Side-chain substitutions at the interface of a nanobody and a CdiI immunity protein

The target, a CdiI immunity protein domain-containing protein from Oxalobacteraceae, had the sequence: MSDIESFQFFVYPAVDEGLALRLLGDLMGVLVESTDLLTERASAFAQVSCYSEGFEQGFLISWRRETAREIVQNEVLGQLSSLLKISALLEPSSESERWWLFNPNGLSEVNVRYLSDGIEVEAIE

The starting nanobody had the sequence: QVQLVESGGGLVQAGGSLRLSCAASGSLSSRNNVGWYRQAPGKQRELVAAIEGRLKPKYADSVKGRFTLSRDNAKNTVYLQMNSLKPEDTAVYYCNVTRGREYWGQGTQVTVSS

This is the structural model for those sequences.
Amino acid sequence: MSDIESFQFFVYPAVDEGLALRLLGDLMGVLVESTDLLTERASAFAQVSCYSEGFEQGFLISWRRETAREIVQNEVLGQLSSLLKISALLEPSSESERWWLFNPNGLSEVNVRYLSDGIEVEAIE
Amino acid sequence: QVQLVESGGGLVQAGGSLRLSCAASGSLSSRNNVGWYRQAPGKQRELVAAIEGRLKPKYADSVKGRFTLSRDNAKNTVYLQMNSLKPEDTAVYYCNVTRGREYWGQGTQVTVSS
């Protein structure tokens, strides 16, 4: 049985990793650090990936359940998008096939397309 | 609930190859992130290779060109093909699968003799 929760999203344009993780920590109410093997005091760990097409970074945040009781992913990403002036792309954990796109000005449901090295939003007709 | 079991480790001469398998007891889908990590004695765990959802595999610099990560969702199995093995690849290799929850295997030992 897993006691580890995870939260994944994609960002465009790329942001400074250190700044993003500090803001995420503030918004989530935990200390977030890279999955850098040199740190052992973090409450949550982040794996940041870079892509050459579409959304330029992917963030995967993991934490033990007892470390953070409830993470409201839409609120966190809405605030992150506004604070950093970026777009964030979130795949819902539910059965929905539509993704959430967060912009500084709002939230919308979108379809996505996988590229050779990345992911992008498809137009909604 | 997903249980992960690694296999395929062992002792191999430098320059040799091994193929690690990670069998999942639950369903895997293209939306799961899958990967392999390793930890050598006295060292911290490090990422070896990962597939994030439906995106292309990514690799640690130390293994690029030598290791190939793949998955077969129909068989609920993740593979790591390791070629041109070096003594510094000696470690316990752990399978990792995530989406909403994060799961780890118990690890499989890989030992590369010089």

The site comprised target strands bearing Q8, F10, Q47, Y51, L60 and Y114, the target's N-terminal segment, and its acidic loop around E91. Numbering is sequential along each chain, and residues belong to the nanobody unless assigned to the target. All structures and binding effects described here were computed, not observed.

The first mutant combined R54Y, G100Y and E102M. In CDR2, R54 had rested on target Y114; in CDR3, G100 had hydrogen-bonded to target S6, and E102 to target S2, I4 and S62. The combination was expected to hurt greatly. No reliable complex emerged, and no single substitution could be blamed.

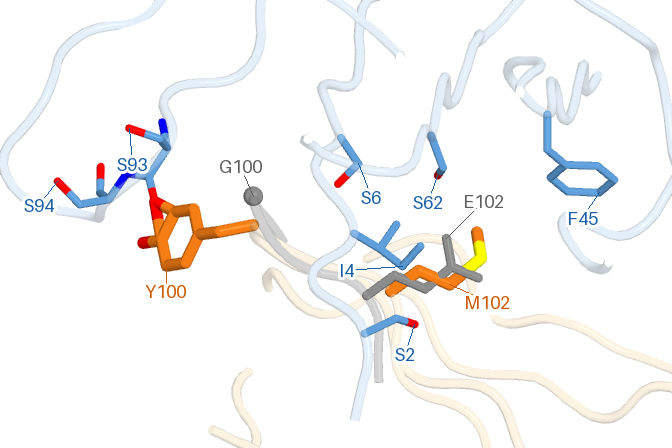
G100Y and E102M near target I4, S6 and S62, with old side chains gray, new ones orange and target residues blue. Dashes in these pictures mark polar contacts in a single prediction; the description keeps to bonds found in a majority of the models.

G100N alone added a side chain where glycine had held target S6 through its backbone. Predicted binding was essentially unchanged. Asparagine kept the backbone pairing and reached target S93, suggesting room for a side chain here.

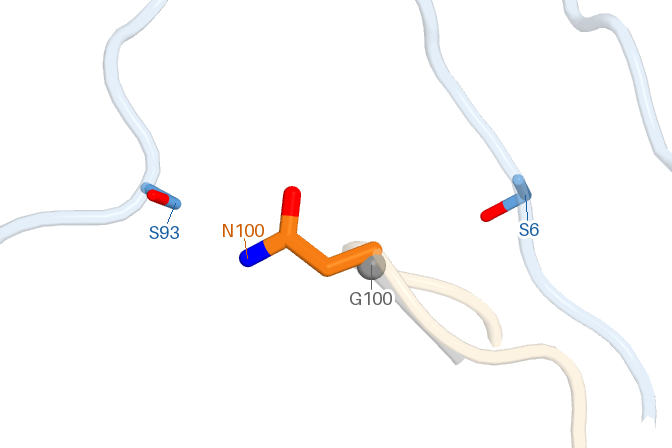
G100N with target S6 and S93.

E52M replaced a CDR2 glutamate that hydrogen-bonded to target Q47, S49 and Y51. This was expected to help greatly, and the mutant became the best design so far. Methionine packed against target F10, Q47, S49, G58 and F59. The glutamate's hydrogen bonds probably had not repaid the cost of burying a charge on this partly nonpolar surface.

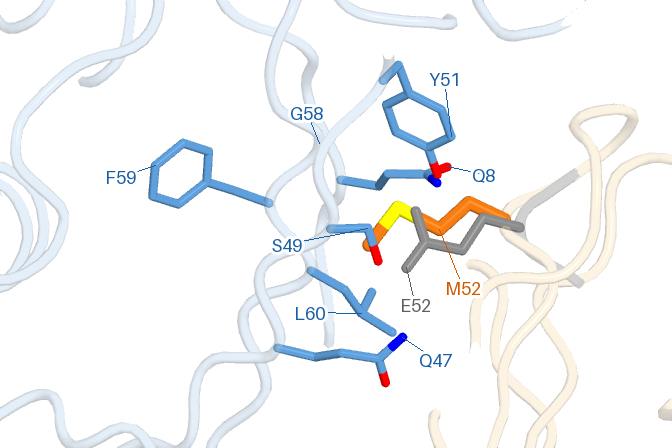
E52M among target Q47, S49, Y51 and F59.

On that background, L55F, K56Y and Y103R were combined. L55 had nestled among target F10, Y51, Y114 and G118, K56 had grazed target S116 and D117, and Y103 had lain against target S2. Together they were expected to hurt severely. The binding position became uncertain, possibly because phenylalanine crowded the leucine's niche.

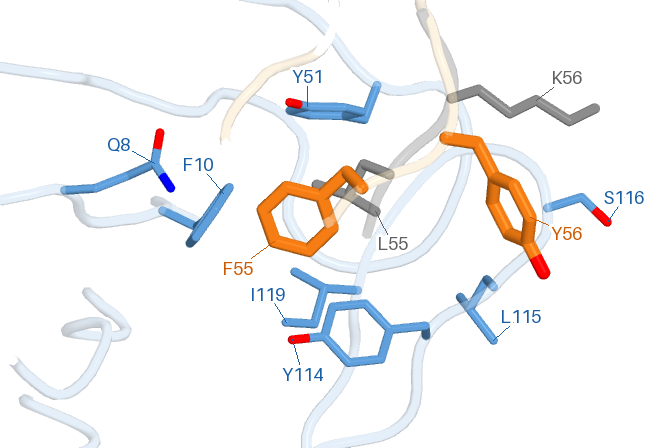
L55F and K56Y near target F10, Y51 and Y114.

R101F removed an arginine that touched target M1 and E5 and hydrogen-bonded to the target's S2 backbone, but sat near the like charge of target R65. The substitution was expected to hurt badly. Phenylalanine only brushed target S2 and I4, and Q1 lost hold of the target's N-terminus. In this background, the lost contacts apparently outweighed any relief from repulsion.

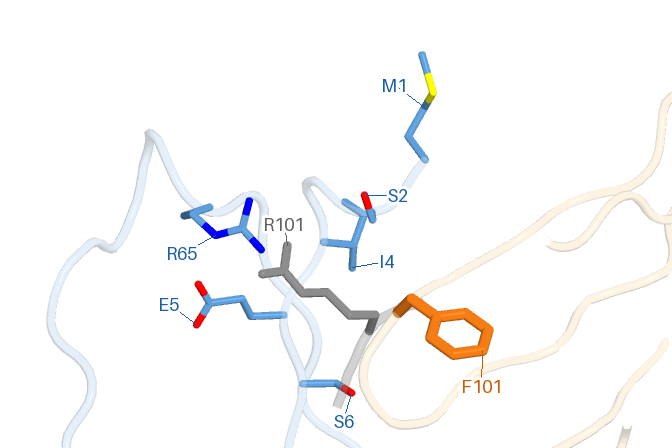
R101F with target M1, S2, E5 and R65.

The next mutant carried R31D, G53K, R54L and E102D. R31, in CDR1, had formed salt bridges with target E91 and E97, while G53 had no lasting contact. R54 had touched target Y114, and E102 target S2, I4 and S62. This set was expected to hurt greatly, and it gave no dependable complex. Aspartate facing an acidic loop was one plausible cause.

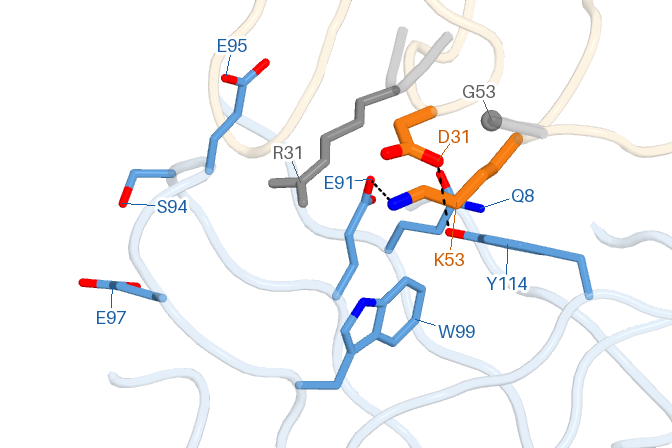
R31D and G53K near target E91, E97 and W99.

R54K exchanged the arginine on target Y114 for another long, basic residue. It was expected to make little difference. Lysine lay against the same ring, so the guanidinium group seemed dispensable.

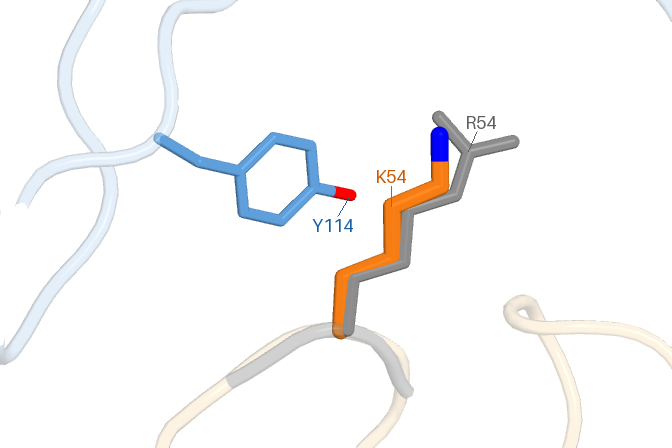
R54K beside target Y114.

R31P, N33R, L55I and E102Q came together, altering the salt bridges to the target's acidic loop, the hydrogen bond from N33 to target Q8, the packing around target F10 and the bond to target S62, respectively. They were expected to hurt severely. With no trustworthy structure, their effects could not be separated.

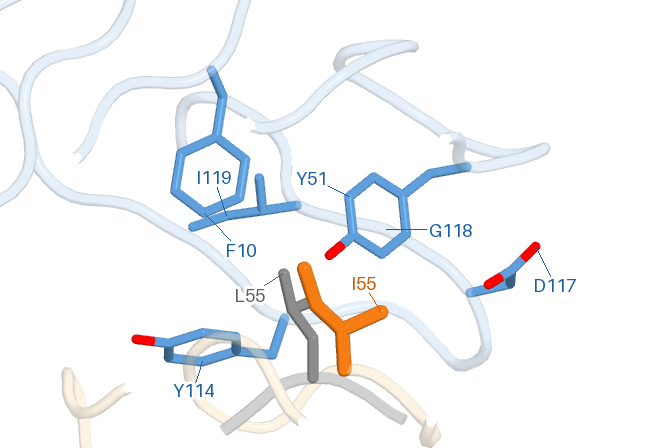
L55I among target F10, Y51 and Y114.

R31Q, G100K and R101K replaced residues that had engaged the target's acidic loop, S6 and N-terminal segment, respectively. Again, the mutant was expected to hurt binding greatly. Q31 touched target E95 without salt bridges, and K100 kept the pairing with target S6. K101 remained near target R65 but lost the arginine's contacts, and Q1 disengaged; these combined losses may explain the result.

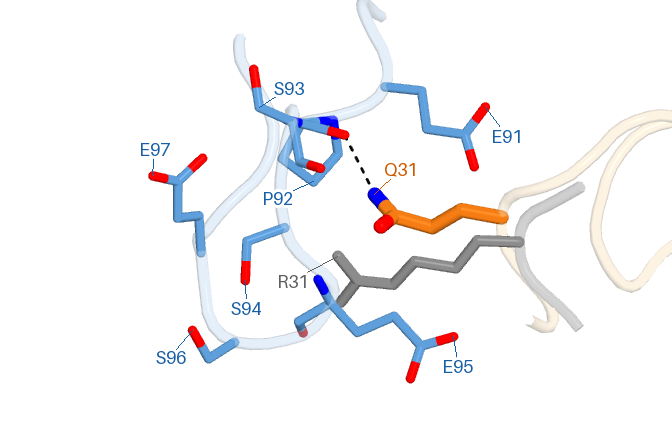
R31Q beside target E91, E95 and E97.

Another mutant joined L55E, at the leucine among the target's aromatic rings, with R101Y and Y103S, whose original residues both touched target S2. These were expected to hurt badly. No credible complex was found, perhaps because a charge had entered a nonpolar niche.

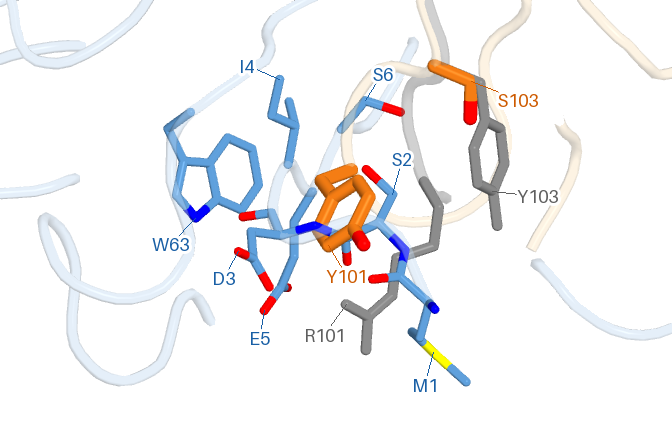
R101Y and Y103S, laid onto the earlier design's pose, near target M1, S2 and E5.

N33L, R99N, G100L and E102T all replaced hydrogen-bonding residues: N33 had bonded to target Q8, R99 to the target backbone at P92 and S93, G100 to target S6, and E102 to target S2, I4 and S62. The mutant was expected to hurt binding severely. Its placement was unresolved, possibly because several polar anchors changed at once.

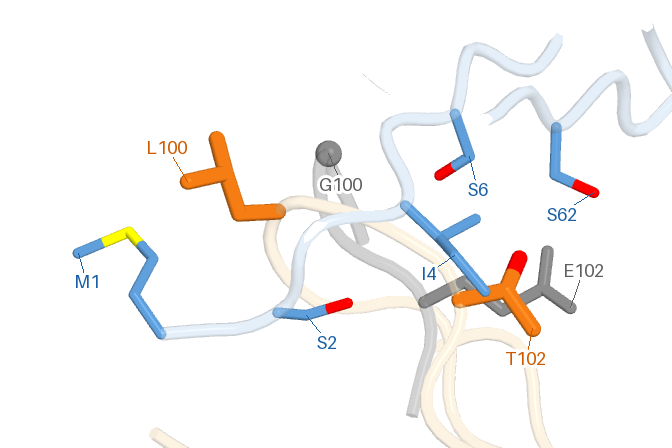
G100L and E102T, laid onto the earlier design's pose, near target I4, S6 and S62.

E102L alone replaced the glutamate that bonded to target S62 through its side chain and to target S2 and I4 through its backbone. It was expected to hurt, though less drastically. Leucine packed on target I4 and S62, and R101 gained a salt bridge to target D3. However, the bonds to target S2 and S62 disappeared along with the contacts of Q1, suggesting a loosened hold on the N-terminal segment in this background.

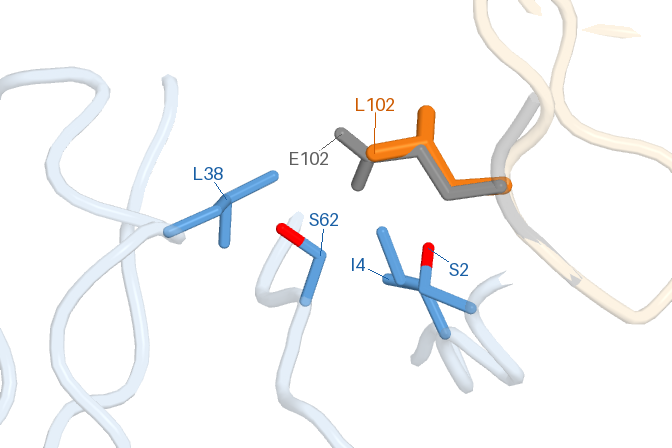
E102L with target S2, I4 and S62.

G53L, R54K, G100N and R101F were then combined. G53 had lacked a steady partner, R54 had touched target Y114, G100 target S6, and R101 the target's N-terminal segment. The combination was expected to help, and it became the best design so far. L53 packed against target Q8, F10, W99 and Y114, while K54 stayed on target Y114. N100 hydrogen-bonded to target S93, and F101 now lay on target M1, S2 and E5. Filling space beside the aromatic rings was an attractive explanation, but G53L was never tested alone.

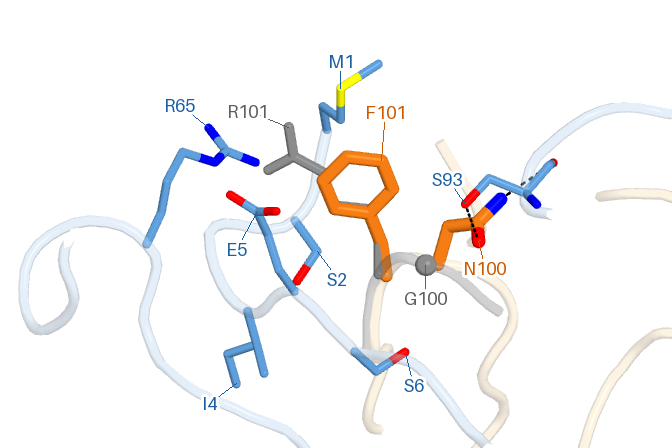
R101F and G100N with target S2, E5, S6 and S93.

From this design came A50G, N100E and E102L. A50 had skimmed target Q47, N100 had bonded to target S6 and S93, and E102 to target S2, I4 and S62. The net effect was expected to be negligible. E100 lost target S93, whereas L102 kept the backbone bonds and packed on target I4 and F45, so losses and gains may have cancelled.

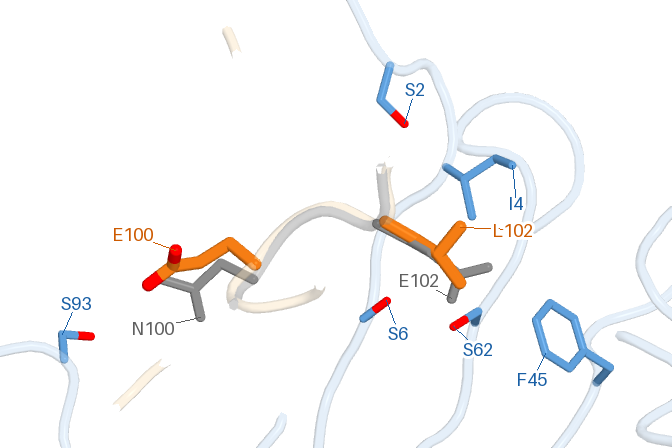
E102L and N100E with target I4, S6, F45 and S93.

R31H, L53P, L55F and Y103R altered the salt bridges to target E91 and E95, both leucines against target F10 and Y114, and the tyrosine on target S2. They were expected to hurt greatly. No reliable complex formed in the model, plausibly because the CDR2 packing was disrupted.

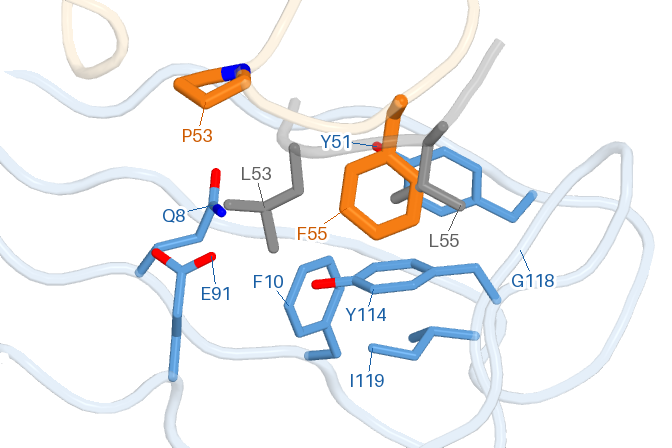
L55F and L53P near target F10, Y51 and Y114.

The following mutant carried R31Y, K56G and E102L. R31 had been bonded extensively to the target's acidic loop, K56 had touched target D117, and E102 had held target S2, I4 and S62. This set was expected to help, and all three substitutions passed into the best design so far. Y31 and G56 made no persistent contacts, but N32 gained a hydrogen bond to target E91, and M52 shifted from target Q8 and F10 to Q47 and L60. L102 packed on target I4 and S62 with its backbone bonds intact. The contacts did not clearly explain the gain.

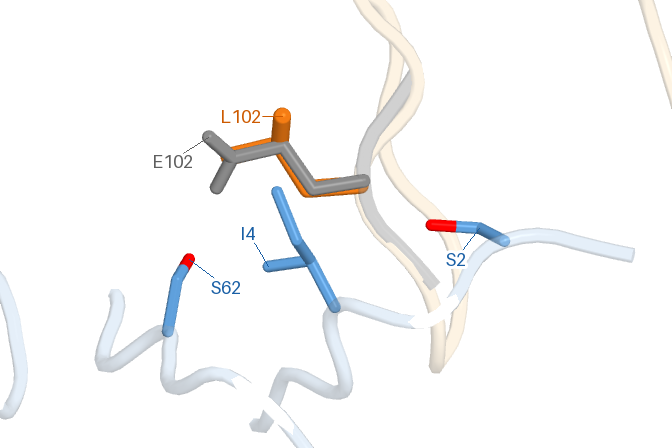
E102L against target S2, I4 and S62.

M52V shortened the side chain resting on target Q47 and L60. It was expected neither to help nor to hurt appreciably. Valine touched its surroundings only lightly, suggesting that avoiding a buried charge mattered more here than methionine's reach.

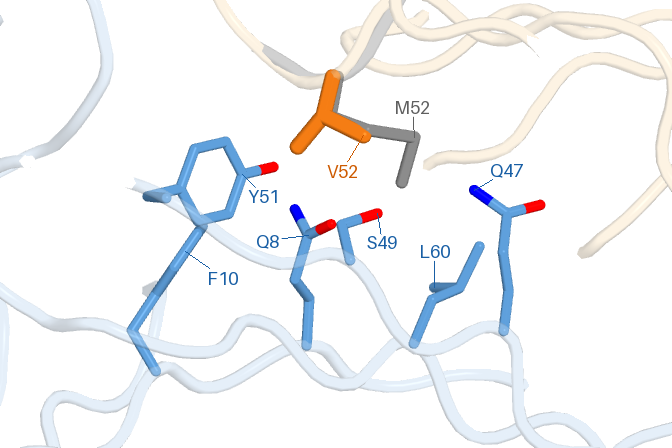
M52V near target F10, Q47 and L60.

L55E alone put a carboxylate in place of the leucine among target F10, Y51, Y114 and G118. It was expected to hurt severely. The model no longer settled on a complex, probably because this niche could not compensate for a buried charge.

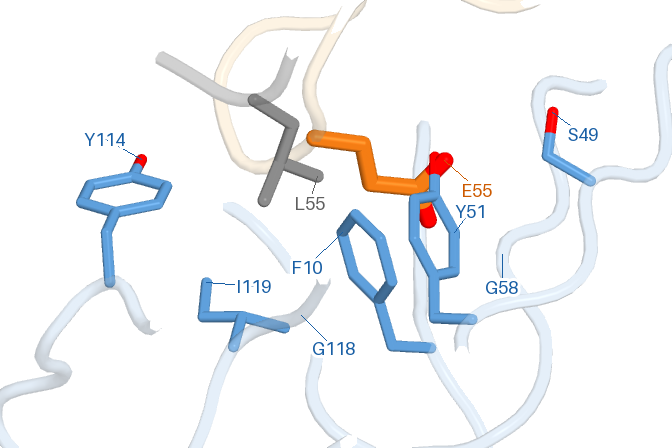
L55E, laid onto the earlier design's pose, among target F10, Y51 and Y114.

L53I substituted an isomer for the leucine against target Q8, F10, W99 and Y114. It too was expected to hurt greatly, and no dependable structure resulted. Branching nearer the backbone may have strained the loop or fitted poorly between the rings.

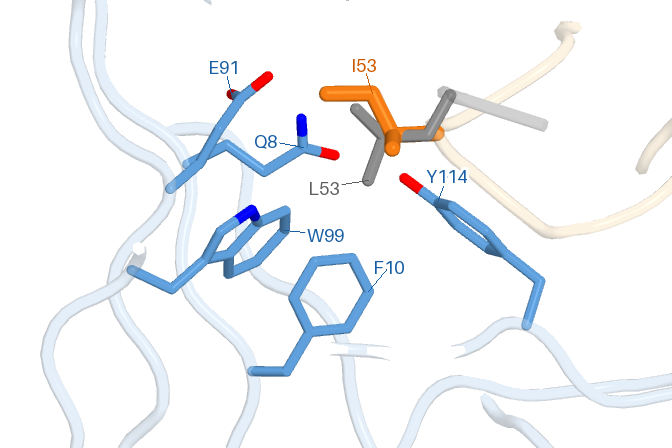
L53I, laid onto the earlier design's pose, near target F10, W99 and Y114.

The best design overall carried R31Y, E52M, G53L, R54K, K56G, G100N, R101F and E102L. It had a confidently modelled interface and was predicted to bind far better than the starting nanobody.

Its sequence was: QVQLVESGGGLVQAGGSLRLSCAASGSLSSYNNVGWYRQAPGKQRELVAAIMLKLGPKYADSVKGRFTLSRDNAKNTVYLQMNSLKPEDTAVYYCNVTRNFLYWGQGTQVTVSS

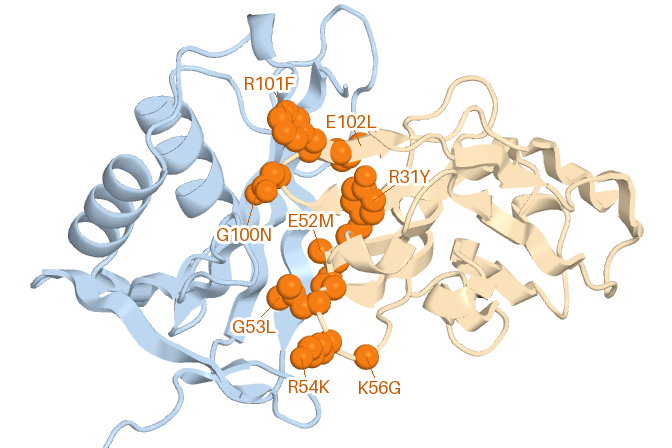
The final complex, with the target pale blue, the binder pale orange and side chains differing from the start as orange spheres.

Overall, the predictions favored nonpolar CDR2 side chains against the target's strands: methionine or valine at 52, and leucines at 53 and 55 against target F10 and Y114. Arginine or lysine served at 54. They disfavored glutamate at 52 or 55, and even isoleucine at 53. In CDR3, the favored designs kept backbone pairing from positions 100 and 102 to target S6 and I4, with asparagine at 100 able to reach target S93. Phenylalanine at 101 and leucine at 102 were each expected to hurt alone, yet belonged to improved combinations, so their value appeared to depend on context. Hydrogen bonds from N33 and framework Y37 to target Q8 and Q47 persisted, whereas the salt bridges from position 31 were not required in the final model.